A binder for this site on a nucleotidyltransferase domain-containing protein from Hyphomicrobiales must cover small and bulky nonpolar side chains while accommodating the charged groups around them. All structures and outcomes here are computed from models of the interface, not measured.

Target sequence: MTEREGLTPKAAAAAWRPPTEQEVERDLAAFAALVRETLGGHVEGVYLFGSRARGDNHPDSDADVAVVVDDETARRHGLETELVELAFDILLSGKTVIEPFLVPLSGWFDPDLQHNQYLGRAMKRDGRAVS

Starting binder sequence: MENFFGEDLDPEEIKELVEVIKEYPGPQPAFVFKELSEHVSKESLKKIIDELKEILPEDVDSEEEERSLENFILFLNKALEKKNQ

Modelled complex:
Amino acid sequence: MTEREGLTPKAAAAAWRPPTEQEVERDLAAFAALVRETLGGHVEGVYLFGSRARGDNHPDSDADVAVVVDDETARRHGLETELVELAFDILLSGKTVIEPFLVPLSGWFDPDLQHNQYLGRAMKRDGRAVS
Amino acid sequence: MENFFGEDLDPEEIKELVEVIKEYPGPQPAFVFKELSEHVSKESLKKIIDELKEILPEDVDSEEEERSLENFILFLNKALEKKNQ
């Protein structure tokens, strides 16, 4: 097994295929579990939103995920980067590109408190809990 | 044993890797690096990542591109970290 066909970067990129719905749900559950393992009781909820929550996504779409934490925890330096790193752990072990959004609990209940209120309204409109 | 993804990338392969990273907007660059990380030594992977860190910033011209590059570098470091030697 020392020789591999399709070993060029372009050939490897062409071999990629989008995740199935079942693979996405598995990867989302694994992400939520990893987030809860990392942040413990500070996690108020993990919600899929955006096109994948609505079901009008392209097969290649990212999965937009709101990670809701208490307001004190949301102010921790580096937590957004940590969520991105956890999403990359899921991508390395699975297939789903997860785009995580750190959301303070106050902004979850009142989207006008979020920097991007359109994004906050999308979370409220479309969000569903990831178990 | 051969030197495809499994050892060093030759200059043509590095050029193609840069093209994949710059031309594919979706998950394909991450997938290519996932495959690469499974087939090269940790030492070789680190050398490839260091070379990419020198090359990739040369074309960044916006705040969005800068954030995307920063996230991609985090992904490269994560792939290196998961590579056990």

Initially, the binder's first two helices and nearby loops cover the target's Leu7 to Trp16, while its fourth helix lies against the target's Phe88, Leu91 and Leu92. Each candidate alters the running best, at first this starting design, and is compared with it.

## Candidate 1

If phenylalanine 5 to histidine and lysine 34 to arginine are engineered into this binder, the target is predicted to find it a looser partner. In the binder's opening loop, Phe5 packs against the target's Leu7, Thr8 and Ala12, whereas the more polar histidine makes no lasting contact. Arg34, in the second helix, still hydrogen-bonds to the target backbone, and the binder shifts position. Lost nonpolar packing is a plausible cause, though neither change is isolated.

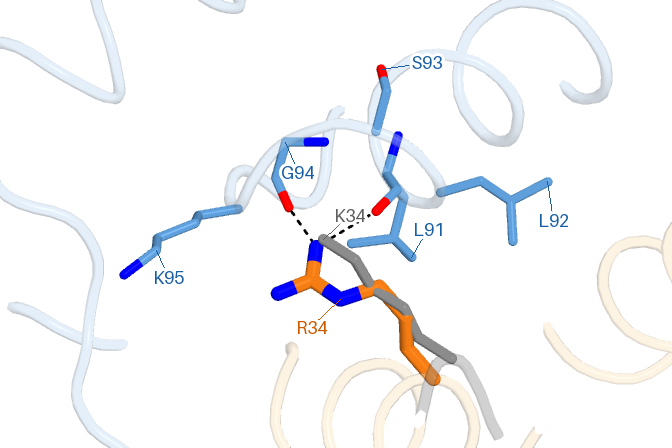
Lysine 34 to arginine beside target Leu91 to Lys95, with the old side chain gray, the new one orange and target residues blue. Here and below, any dashes link polar atoms that lie close in one sampled model; the discussion ignores those that don't recur across predictions.

## Candidate 2

With alanine 30 to asparagine and lysine 82 to methionine installed, the binder is predicted to be far inferior. Ala30, in the second helix, grazes the target's Leu91, and Lys82, in the fourth, rests on its Leu92. The variant has no reliable placement on the target. An amide may suit the leucine poorly, but either change could be responsible.

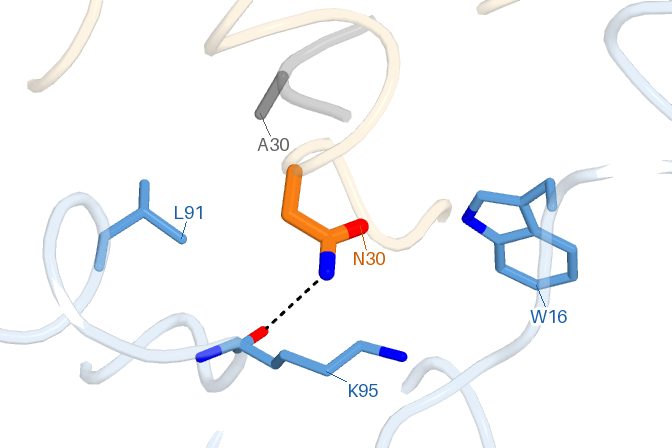
Alanine 30 to asparagine, with target Trp16, Leu91 and Lys95.

## Candidate 3

Given glutamate 16 to lysine, the model expects diminished binding. Glu16, in the first helix, hydrogen-bonds to the target's Thr8 and lies against its Pro9 and Lys10. The variant cannot be placed with confidence, perhaps because lysine cannot accept a hydrogen bond and brings positive charge near Lys10.

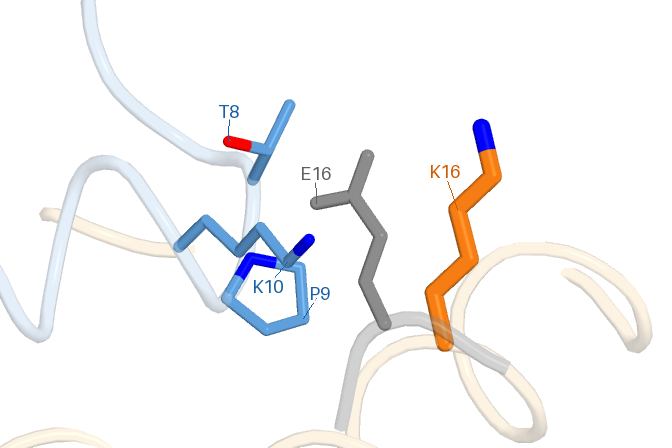
Glutamate 16 to lysine, overlaid on the earlier pose, with target Thr8, Pro9 and Lys10.

## Candidate 4

If phenylalanine 4 to asparagine and asparagine 71 to methionine are introduced, the target is predicted to find an essentially unchanged partner. Loop position 4 gives up its contact with the target's Leu7, while Met71, in the fourth helix, packs against the target's Phe88, which asparagine only brushes. The effects may cancel, or both may be small.

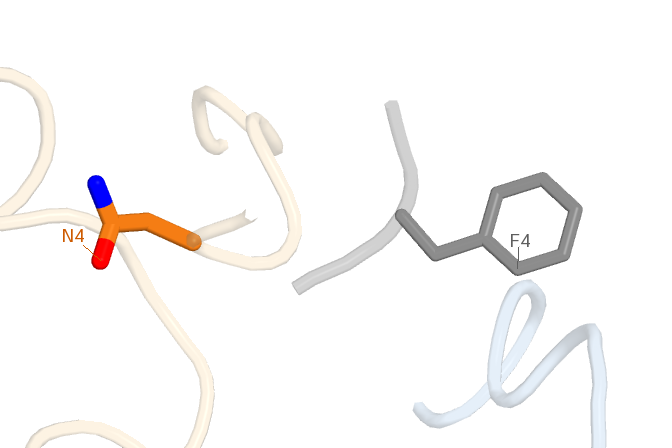
Phenylalanine 4 to asparagine, with the old binder overlaid on the new pose and no target residue near enough to draw.

## Candidate 5

With glutamate 13 to aspartate installed, the binder is predicted to be superior. Glu13, in the first helix, skims the target's Pro9; the shorter aspartate also comes lightly against its Arg4 and Thr8. Elsewhere, binder Asn71 settles onto target Phe88. A carboxylate near Arg4 may help, although such faint contacts explain little. This candidate becomes the running best.

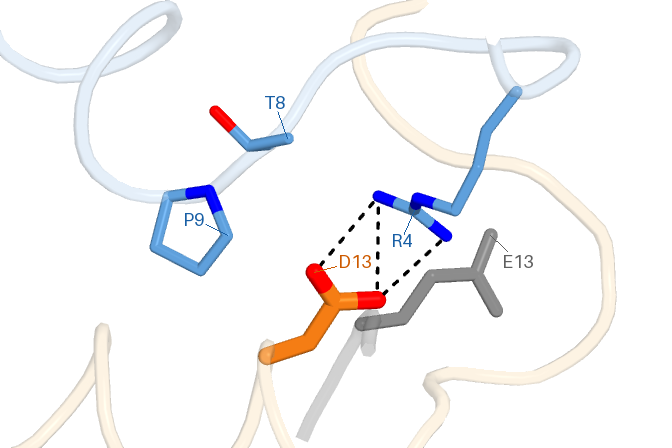
Glutamate 13 to aspartate, with target Arg4, Thr8 and Pro9.

## Candidate 6

Given glutamate 23 to phenylalanine and phenylalanine 75 to valine, the model expects greatly diminished binding. Glu23, in the first helix, has only glancing contact with the target's Lys10, but Phe75, in the fourth, spans its Phe88, Leu91 and Leu92. No dependable binding arrangement emerges. Valine is probably too small to cover that patch, though the change at 23 may contribute.

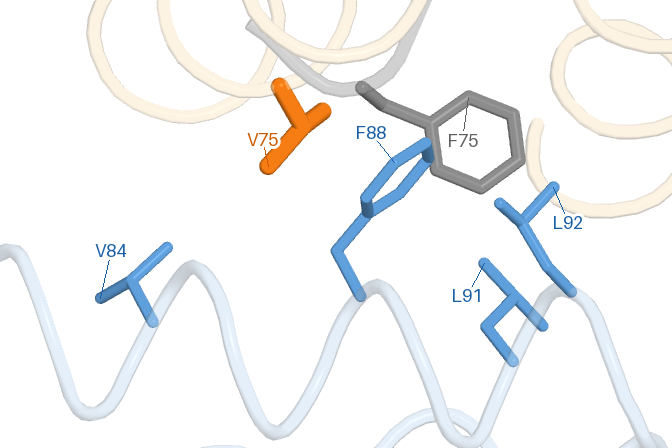
Phenylalanine 75 to valine, with target Val84, Phe88, Leu91 and Leu92.

## Candidate 7

If glutamate 16 to glutamine and tyrosine 24 to alanine are built in, the target is predicted to find a looser partner. Gln16 keeps glutamate's contacts with the target's Pro9 and Lys10 and hydrogen-bonds to its Thr8, but lacks the negative charge. Removing the ring at loop position 24 ends its packing on the target's Ala13, which binder Gln28 also stops covering. Lost charge or lost packing could account for the result.

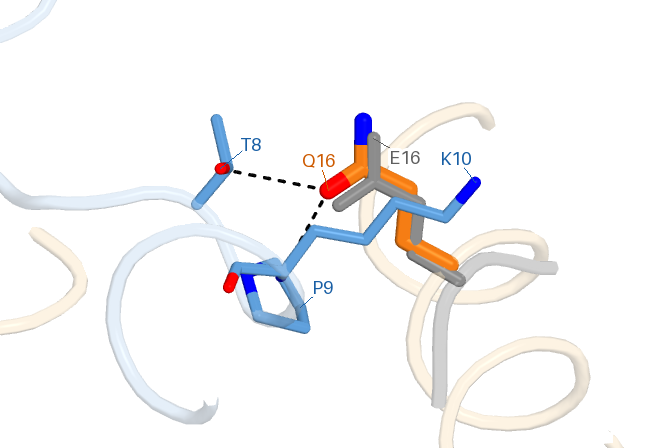
Glutamate 16 to glutamine, with target Thr8, Pro9 and Lys10.

## Candidate 8

With valine 20 to glutamine and alanine 30 to valine installed, the binder is predicted to be inferior. Val20, in the first helix, packs against the target's Pro9, Lys10 and Ala13; glutamine merely grazes Thr8 and Pro9. Val30 adds target Leu91 to alanine's contact with Val97, but the binder moves, and its Phe5 and Glu16 leave Pro9. The long, polar glutamine probably fits this close-packed spot poorly.

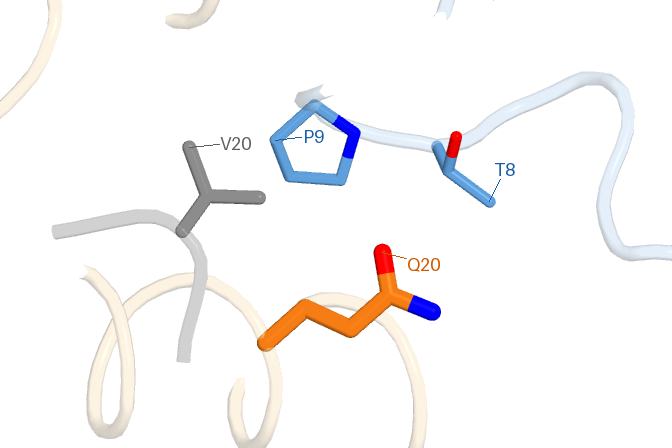
Valine 20 to glutamine, with the old binder overlaid on the new pose, beside target Thr8 and Pro9.

## Candidate 9

Given glycine 26 to lysine and alanine 30 to tyrosine, the model expects improved binding. Gly26, in the loop before the second helix, only just reaches the target's Asp60 and Asp62, whereas lysine forms salt bridges with its Asp62 and Glu99. Tyr30 trades alanine's contact with target Val97 for packing on Phe88 and Leu91. Complementary charge and wider nonpolar coverage may both help, even though binder Lys34 loses hydrogen bonds to the target backbone. Both changes enter the running best.

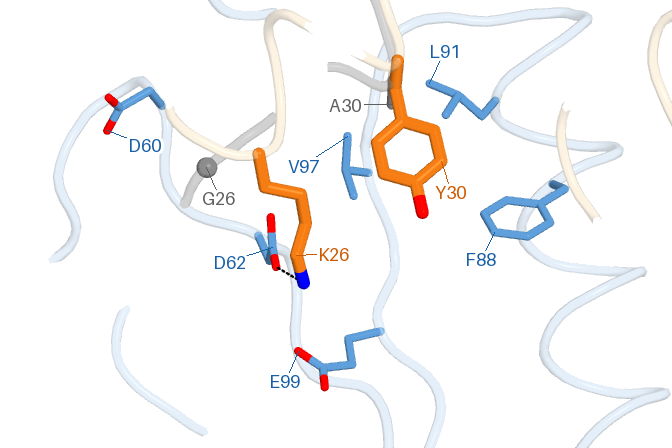
Glycine 26 to lysine and alanine 30 to tyrosine, with target Asp60, Asp62, Phe88, Leu91, Val97 and Glu99.

## Candidate 10

If asparagine 3 to lysine and asparagine 71 to histidine are engineered in, the target is predicted to find a largely unchanged partner. Asn3, in the opening loop, rests on the target's Gly6, while lysine finds no stable contact. His71 packs against the target's Val84, which asparagine only brushes. Trading such peripheral contacts seems to matter little.

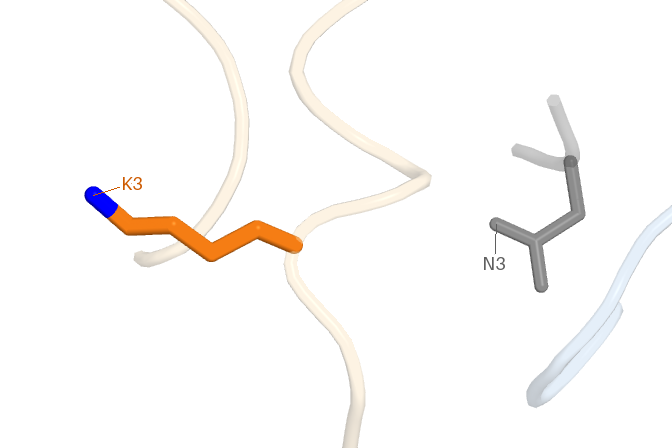
Asparagine 3 to lysine, with the old binder overlaid on the new pose and no target residue within drawing range.

## Candidate 11

With aspartate 13 to histidine and leucine 74 to valine installed, the binder is predicted to be inferior. His13 keeps the contact with the target's Pro9 but gives up the negative charge. In the fourth helix, Leu74 reaches the target's Val84, Glu85 and Phe88, and the shorter valine reaches only Phe88. Either loss could be the cause.

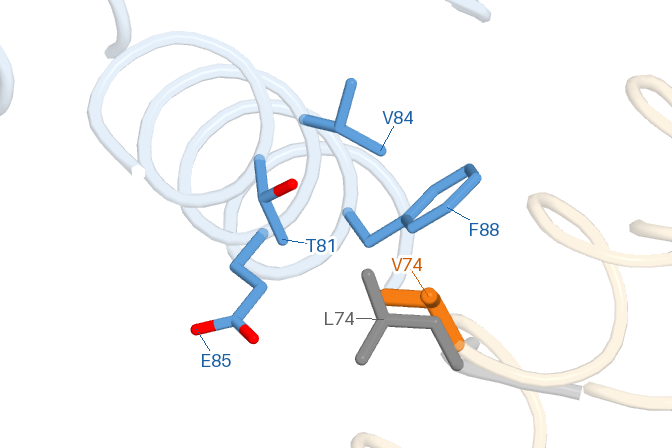
Leucine 74 to valine, with target Thr81, Val84, Glu85 and Phe88.

## Candidate 12

Given phenylalanine 4 to leucine and valine 32 to alanine, the model expects sharply diminished binding. Leu4 loses the ring's contact with the target's Pro9. Ala32, in the second helix, still meets the target's Ala12 and Ala13 and adds Pro9, but the binder shifts and its Glu16 leaves Pro9 and Lys10. Since candidate 4 tolerates losing Phe4, albeit in a different setting, valine's bulk may be what keeps the binder seated.

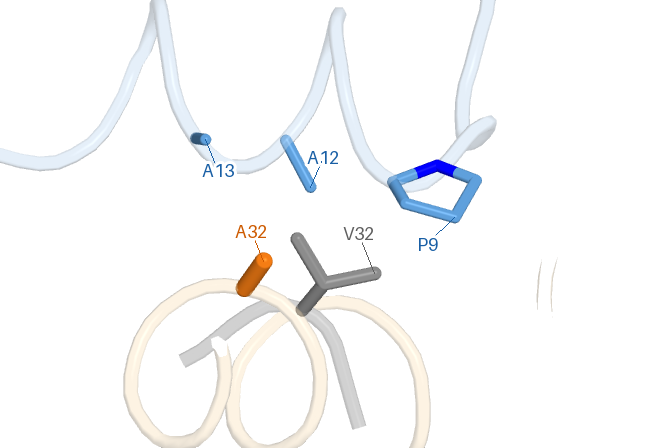
Valine 32 to alanine, with target Pro9, Ala12 and Ala13.

## Candidate 13

If asparagine 3 to lysine and phenylalanine 33 to leucine are introduced, the target is predicted to find a tighter partner. Here Lys3 exchanges asparagine's contact with target Gly6 for a salt bridge to Glu5. Position 33, in the second helix, makes no sustained target contact with either side chain, yet binder Phe4 and Phe31 gain target Ala15, and Tyr30 gains Val97. Because Lys3 brings no gain in candidate 10, Leu33 may help indirectly by adjusting how the binder sits. The running best takes both changes.

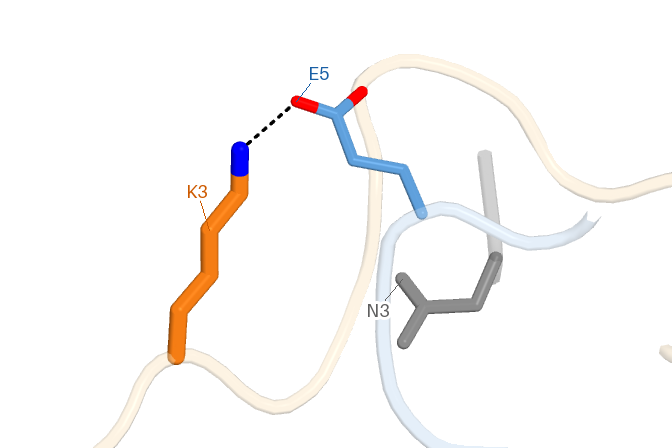
Asparagine 3 to lysine, with the old binder overlaid on the new pose, beside target Glu5.

## Candidate 14

With valine 20 to threonine and glutamine 28 to valine installed, the binder is predicted to be roughly equivalent. Threonine, shaped like valine, keeps the target's Pro9 but loses its Lys10. In the second helix, Val28 replaces a hydrogen bond to the backbone of target Ala13 with packing on that residue, and stays against Trp16. These exchanges appear to balance.

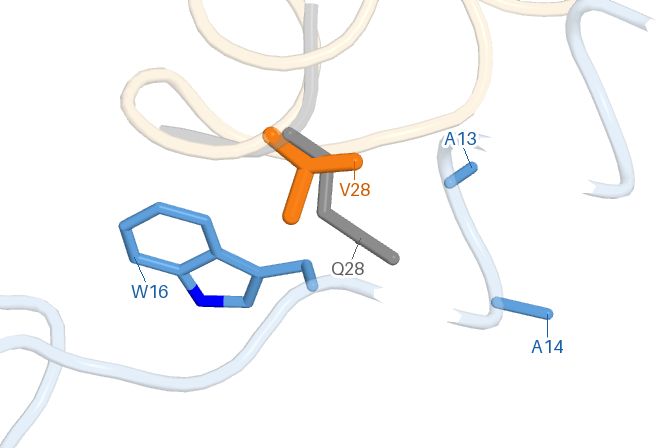
Glutamine 28 to valine, with target Ala13, Ala14 and Trp16.

## Candidate 15

Given phenylalanine 75 to aspartate, the model expects severely diminished binding. The ring covering the target's Phe88, Leu91 and Leu92 gives way to a small carboxylate, and the binder has no credible position on the target. This lone change, together with candidate 6, suggests that the patch needs a large nonpolar partner.

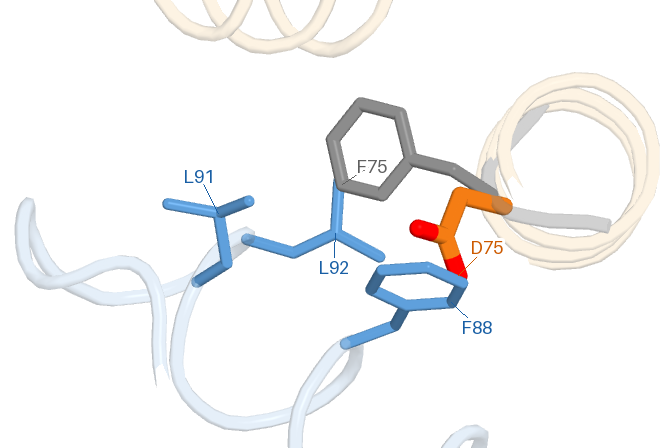
Phenylalanine 75 to aspartate, overlaid on the earlier pose, with target Phe88, Leu91 and Leu92.

## Candidate 16

Given glycine 6 to proline and glutamate 70 to lysine, the target is predicted to find an essentially unchanged partner. Loop position 6 goes from skimming the target's Glu5 and Gly6 to skimming its Arg4 and Leu7. Position 70, in the fourth helix, has no persistent target contact with either charge. Both probably lie too far to the margin to matter much.

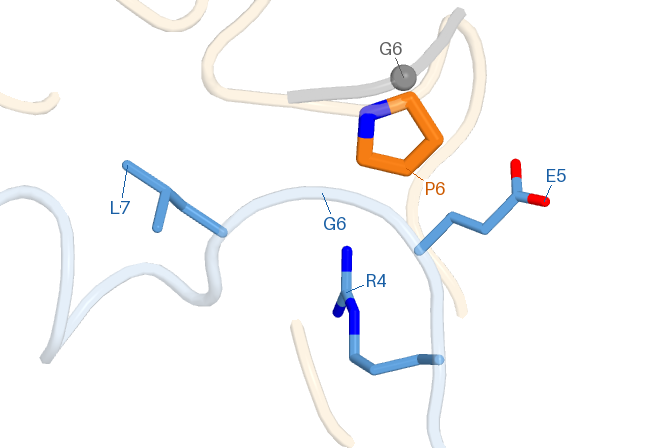
Glycine 6 to proline, with target Arg4, Glu5, Gly6 and Leu7.

## What the target asks of a binder

Candidate 13 is the overall best and is predicted to bind far better than the start. It carries Lys3, Asp13, Lys26, Tyr30 and Leu33.

Final binder sequence: MEKFFGEDLDPEDIKELVEVIKEYPKPQPYFVLKELSEHVSKESLKKIIDELKEILPEDVDSEEEERSLENFILFLNKALEKKNQ

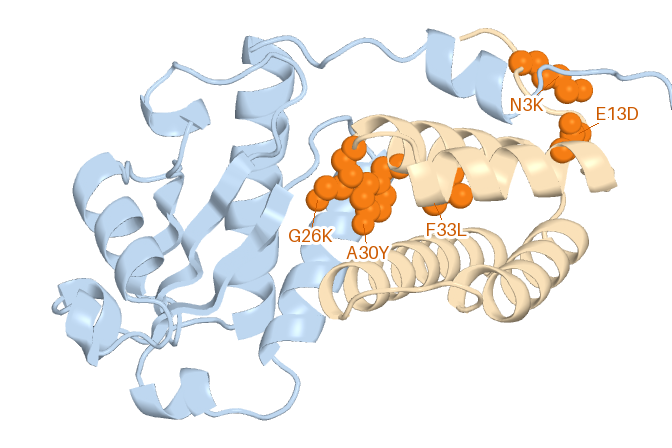
The final complex, with the target pale blue, the binder pale orange and side chains differing from the start as orange spheres.

The predictions favor covering both nonpolar regions of the target. Its Phe88, Leu91 and Leu92 patch suits large side chains: the binder's Phe75, which has the clearest support, along with Tyr30 and Leu74. Its stretch from Pro9 to Trp16 suits the rings of binder Phe5, Tyr24 and Phe31 and compact, branched residues at 20 and 32.

Around these regions, the models favor complementary charge: binder Asp13 near target Arg4, Glu16 near Thr8 and Lys10, Lys26 at Asp62 and, less certainly, Lys3 at Glu5. Binder positions 6, 70 and 71 appear tolerant, though these inferences, like most here, rest on paired changes. The predictions argue against a small or charged residue at 75, a positive charge at 16, a long polar side chain at 20, and trimming the nonpolar residues that seat the binder.